# Side-chain replacements in a minibinder against an LprI-like domain

The target is the lysozyme inhibitor LprI-like N-terminal domain-containing protein from Pseudomonadota.

Target sequence: MAMKLIFGLMFFTCSLCYAESSLLDVCSPEVVDSQGVYECSKKKSKEADLELNNAYRELNDKVSVDYKADPLLGDELKSHIKKSQRAWIVLRDENCAIESFVTPSGTQAFETSMNYCIARESILRVRYLRGLKF

Starting binder: MSKKEKLKRGMKEIDDIQILLVALANSLEQLAEEGPTEEIEKAEEIVYRALRELSKVYRELRRRLREEEEREGGES

Every structure and effect described here is a computed prediction, with no binding measurements behind it.

## Candidate 1

I19→L/R52→K changes both binder helices. I19, on the first, sits against target S34, V37, Q108 and A109; R52, on the second, meets target V102.

The pair is predicted to weaken binding. Leucine adds target Y38 and T112, while lysine only grazes V102. Isoleucine's shape may fit better, or the lost arginine packing may matter.

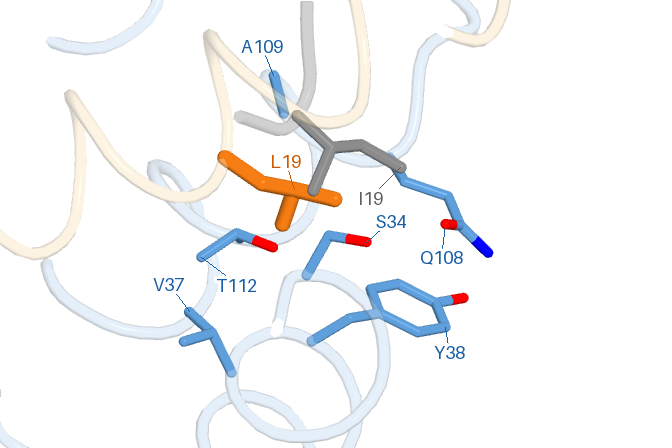
I19→L near target S34, V37, Q108 and A109, with the old side chain gray, the new one orange and target residues blue. These views use one predicted model apiece and draw its polar contacts as dashes; the text follows the consensus of the predictions, so the two can differ.

## Candidate 2

In D15→W/V22→F, the original aspartate hydrogen-bonds to the backbone of target Q108 and A109, and the valine nestles against target T112, S113 and Y116.

This is expected to be a much weaker binder. It cannot be placed reliably on the target, so its contacts are unknown. Large rings may simply not fit here.

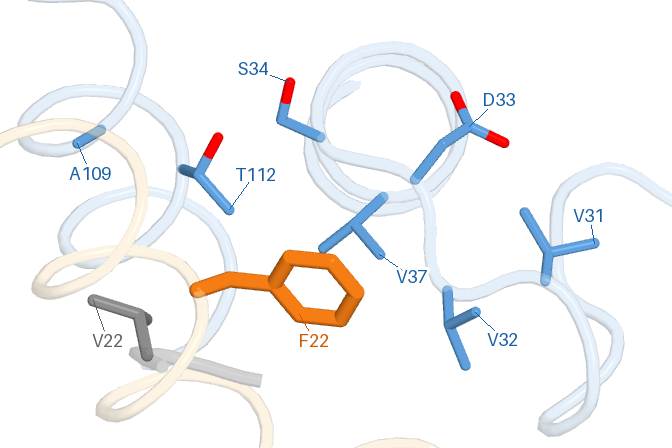
V22→F with target S34, V37, A109 and T112.

## Candidate 3

D15→M/D16→H replaces that aspartate and its neighbor, which hydrogen-bonds to target S34.

Predicted binding weakens. Histidine keeps a bond to S34, but methionine merely rests on target Q108. The likely cost is the loss of backbone hydrogen bonds, which a carboxylate accepts far better than methionine.

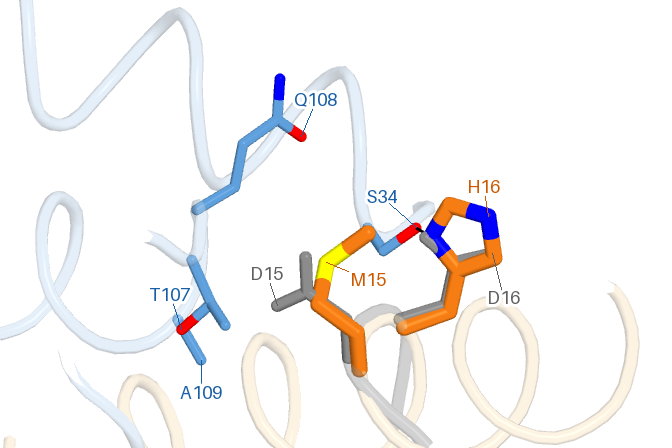
D15→M/D16→H with target S34, T107, Q108 and A109.

## Candidate 4

Q18→M/S27→G/E29→R/E34→A runs along the first helix. Binder Q18 skims target V102–P104 and A109, E29 lies near the similarly charged target E99, and the other two make no lasting contact.

The set is predicted to strengthen binding, and all four replacements carry forward in the new incumbent. M18 settles against target P104 and A109. R29 forms a salt bridge with E99, though it also lies against the positive target R120. Charge pairing and nonpolar packing are both plausible causes, but neither is isolated.

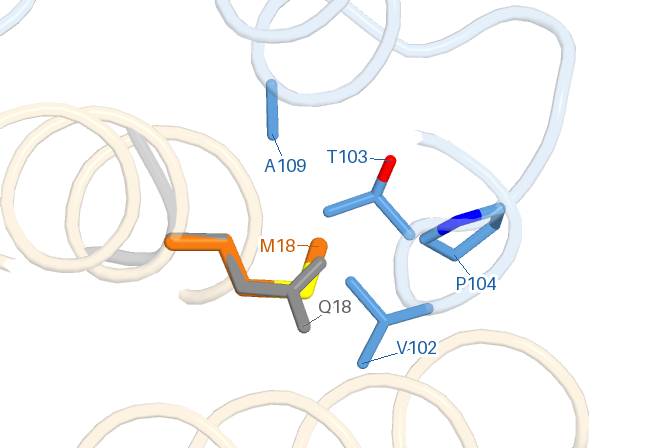
Q18→M with target V102, T103, P104 and A109.

## Candidate 5

I19→R/N26→S alters the isoleucine beside target V37 and Y38, and an asparagine resting on target Y116.

A weaker binder is expected. R19 hydrogen-bonds to target S34 and Q108 but leaves V37 and Y38, while S26 bonds to target D25. The polar gains apparently do not repay the lost hydrophobic fit.

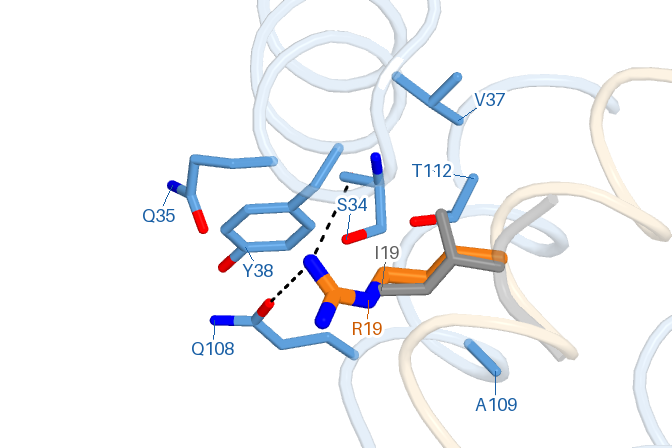
I19→R with target S34, V37, Y38 and Q108.

## Candidate 6

Next comes V22→M/G27→L/L51→N/S55→M. Binder V22 meets target T112, S113 and Y116, and G27 brushes target L23. L51 covers target V102, whose backbone hydrogen-bonds to binder S55.

Binding is predicted to weaken sharply. M22 trades T112 and Y116 for target V102 and T103, and M55 loses the serine's bond, although N51 makes one to the same backbone. Disturbed packing at both sites probably contributes.

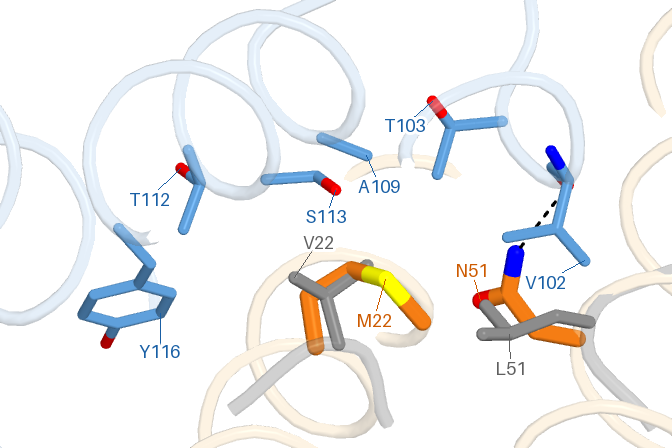
V22→M/L51→N with target V102, T103, S113 and Y116.

## Candidate 7

L20→G/L31→G/L51→V/R59→Q replaces side chains that touch target S34, L23, V102 and P104, respectively.

The candidate is expected to bind more weakly, and it shifts on the target. V51 retains V102, but both glycines lose contact and Q59 hardly reaches P104. Glycine's flexibility may also loosen the helix.

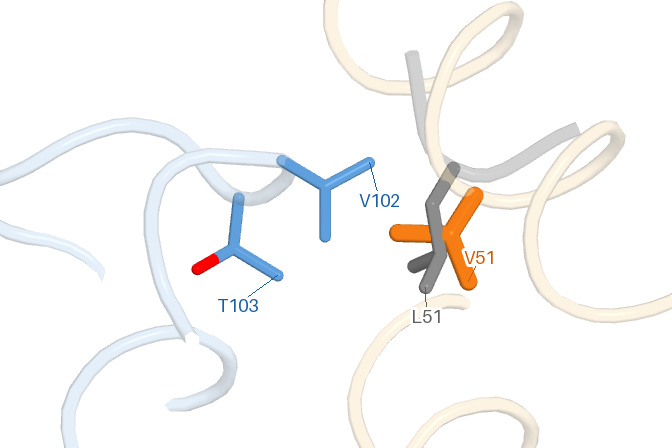
L51→V with target V102 and T103.

## Candidate 8

V22→A/L51→Y shrinks the side chain facing target T112, S113 and Y116 and enlarges one facing target V102.

This pairing is predicted to weaken binding. Y51 gains a hydrogen bond to target T103, but binder Y48 loses V102, and A22 only brushes the valine's former partners. Alanine probably underfills the site.

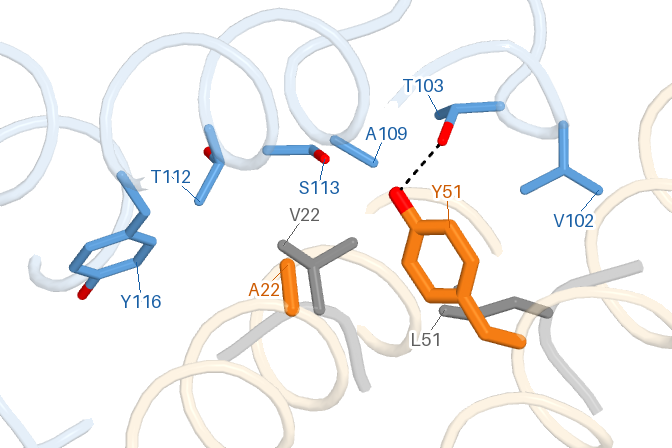
V22→A/L51→Y with target V102, T103, T112, S113 and Y116.

## Candidate 9

D15→G/A23→P/L24→N/S55→V replaces both D15 and S55, which bond to the target backbone. Binder A23 touches target L24 and Y116, while the binder's own L24 is peripheral.

A far weaker binder is predicted. The pose moves, G15 loses contact, and V55 keeps only target P104. Proline reaches target V37 but may distort the helix, compounding the lost hydrogen bonds.

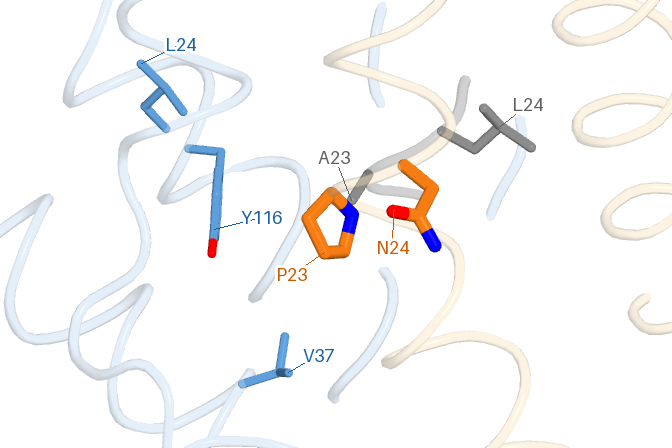
A23→P/L24→N with target L24, V37 and Y116.

## Candidate 10

In D16→Y/V22→Y/L24→E/Y58→N, the outgoing D16 bonds to target S34, V22 adjoins target T112, S113 and Y116, and L24 is marginal. Y58 spans target P104 and T107.

Expected binding weakens greatly. Y16 loses the bond and N58 loses T107. Y22 hydrogen-bonds to S113, but binder A23 parts from Y116, suggesting that the ring crowds this patch.

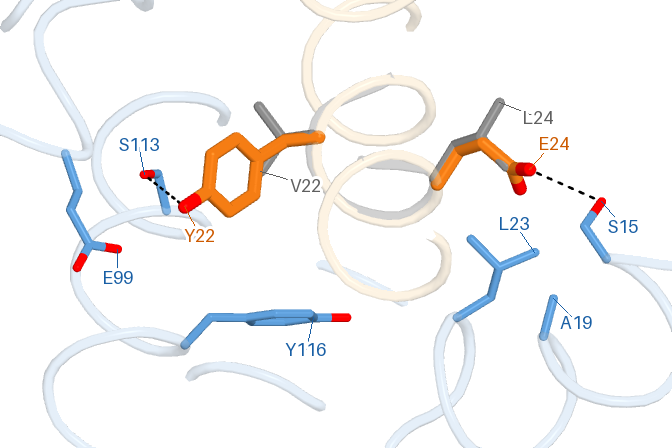
V22→Y/L24→E, with the old binder overlaid on the new pose, shown with target E99, S113 and Y116.

## Candidate 11

L24→P/L51→G/R59→K/R62→K involves the peripheral binder L24, contacts from L51 and R59 to target V102 and P104, and R62's hydrogen bond to the backbone of target S105.

The prediction is for weaker binding. K59 keeps P104, but K62 disengages and G51 scarcely meets V102. Lysine may lack arginine's reach, and proline and glycine may destabilize the helices.

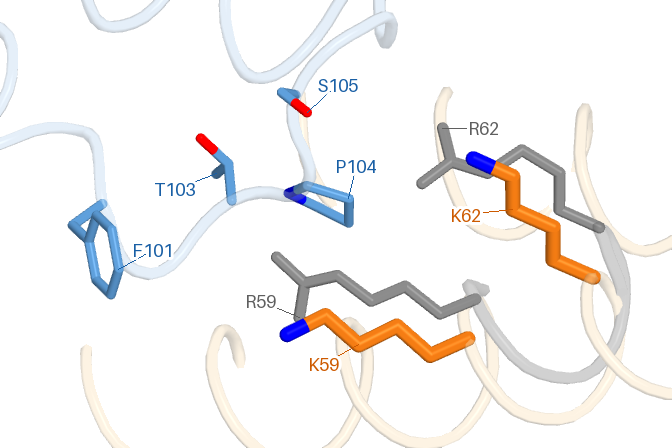
R59→K/R62→K with target T103, P104 and S105.

## Candidate 12

K12→F/D15→F/D16→E/R29→L changes a lysine grazing target Q35, the aspartates bonded to target Q108, A109 and S34, and the partner of target E99.

These replacements are predicted to weaken binding substantially. E16 preserves the S34 bond, but D15's bonds, the salt bridge and binder R62's bond all vanish. Nonpolar side chains seem poor substitutes for these polar anchors.

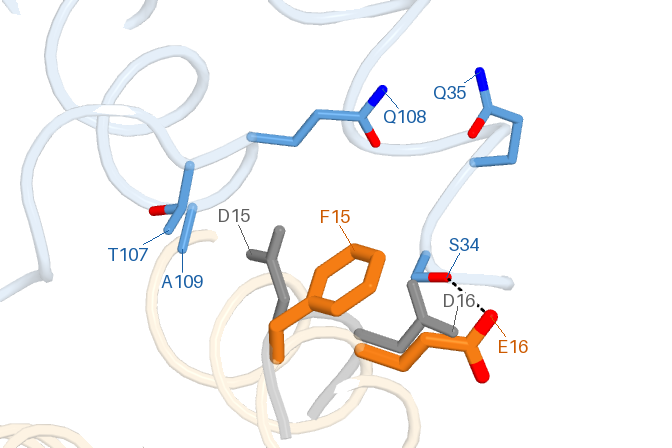
D15→F/D16→E with target S34, T107, Q108 and A109.

## Candidate 13

With L20→R/V22→I/Y48→T/L51→N, the original residues touch target S34 (L20), the patch around target S113 (V22), and target V102 (Y48 and L51).

The result is expected to be a much weaker binder. R20 keeps S34 and I22 adds target T103 and A109, but T48, N51 and binder R52 largely release V102. Uncovering that hydrophobic side chain is a likely cost.

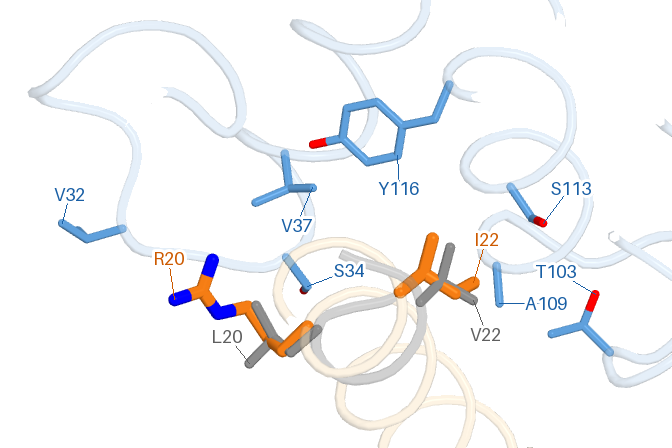
L20→R/V22→I with target S34, T103, A109, S113 and Y116.

## Candidate 14

D16→L/I19→E/L31→V/Y58→L replaces residues contacting, in order, target S34, the V37 pocket, L23, and P104 with T107.

Predicted binding weakens considerably. E19 hydrogen-bonds to target T112 and the backbone of Y38 and A109, yet burying its charge may cost more than these bonds return. Meanwhile, L16 bonds to S34 only through its backbone, V31 loses contact and L58 loses T107.

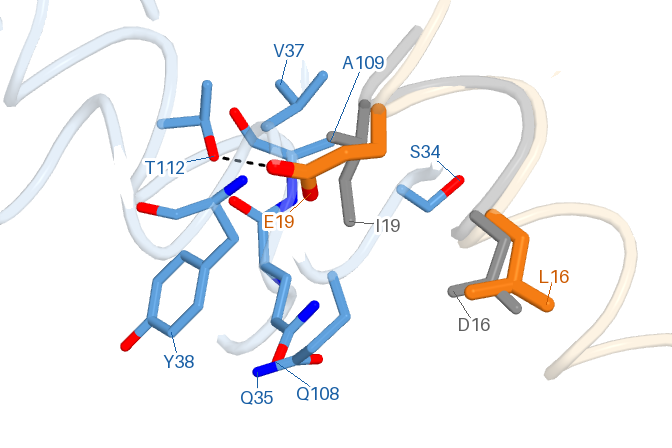
D16→L/I19→E with target S34, Y38, A109 and T112.

## Candidate 15

V57→R/R64→E changes two second-helix residues, neither in lasting contact with the target.

This is expected to be a stronger binder, and it becomes the incumbent, retaining the earlier four replacements. Neither new side chain engages the target, so contacts do not explain the gain. Helix stability or charge distribution might be involved.

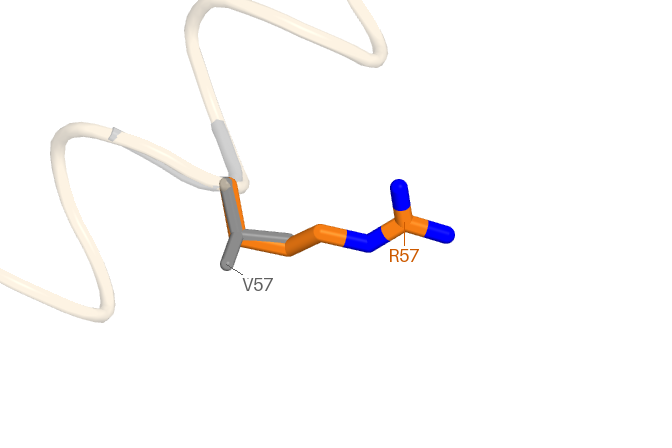
V57→R, with no target residue near enough to draw.

## Candidate 16

D15→S/I19→L/S55→N/R62→L revisits the isoleucine beside target V37 and three residues bonded to the target backbone: D15 at Q108 and A109, S55 at V102, and R62 at S105.

The combination is predicted to weaken binding markedly. N55 keeps its bond and L19 adds target T112, but S15 and L62 lose their bonds. Those losses probably outweigh any added packing.

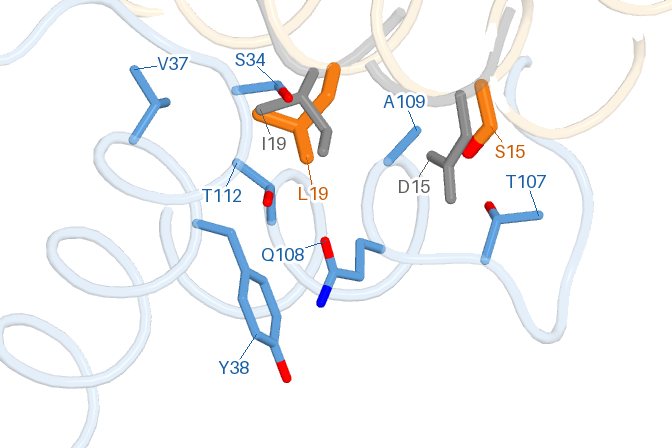
D15→S/I19→L with target V37, Q108, A109 and T112.

## Candidate 17

A23→H/R66→K replaces an alanine against target Y116 and an arginine outside the interface.

Predicted binding is essentially unchanged, so the incumbent stays. H23 touches target V37 and hydrogen-bonds to Y116, while K66 stays clear. The site appears to have room for histidine, without an evident benefit.

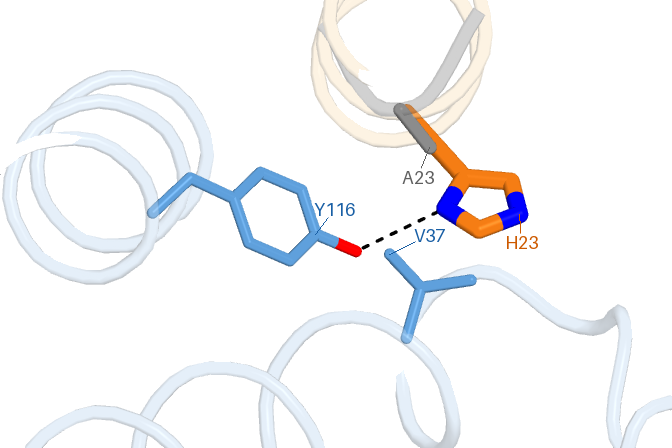
A23→H with target V37 and Y116.

## The resulting design

The best design overall is candidate 15, carrying Q18→M/S27→G/E29→R/E34→A/V57→R/R64→E. It has a confidently modelled interface and is predicted to bind more strongly than the starting binder.

Final sequence: MSKKEKLKRGMKEIDDIMILLVALANGLRQLAEAGPTEEIEKAEEIVYRALRELSKRYRELRRELREEEEREGGES

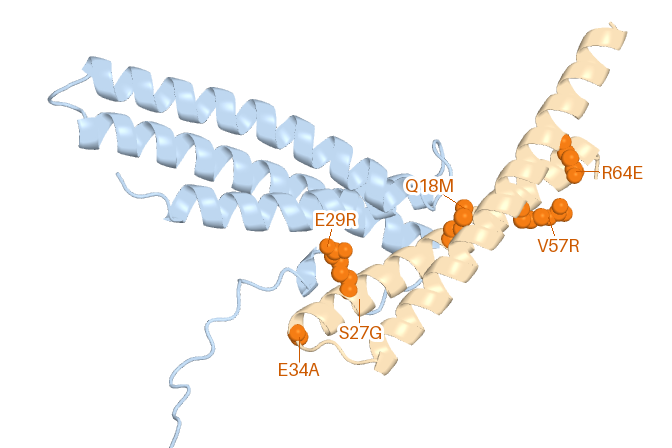
The final complex, with the target pale blue, the binder pale orange and side chains changed from the start as orange spheres.

## What the target wants

Every candidate changes several residues, so these preferences are inferences. On the binder's first helix, the predictions favor aspartate at 15 for the backbone of target Q108 and A109, and a hydrogen-bonding side chain at 16 for target S34. They favor compact, branched hydrophobes in the middle: I19 against target V37 and A109, and V22 against target T112, S113 and Y116. M18 beside target P104 and R29 opposite target E99 are favored as part of one set.

On the second helix, the predictions favor Y48 and L51 covering target V102, Y58 and R59 against target P104, and S55 and R62 bonding to the backbone of target V102 and S105.

The changes to avoid, on these predictions, are losing D15, putting charge at 19, resizing V22, uncovering target V102, and placing proline or glycine at helical contact positions. Extra contacts alone do not ensure stronger predicted binding.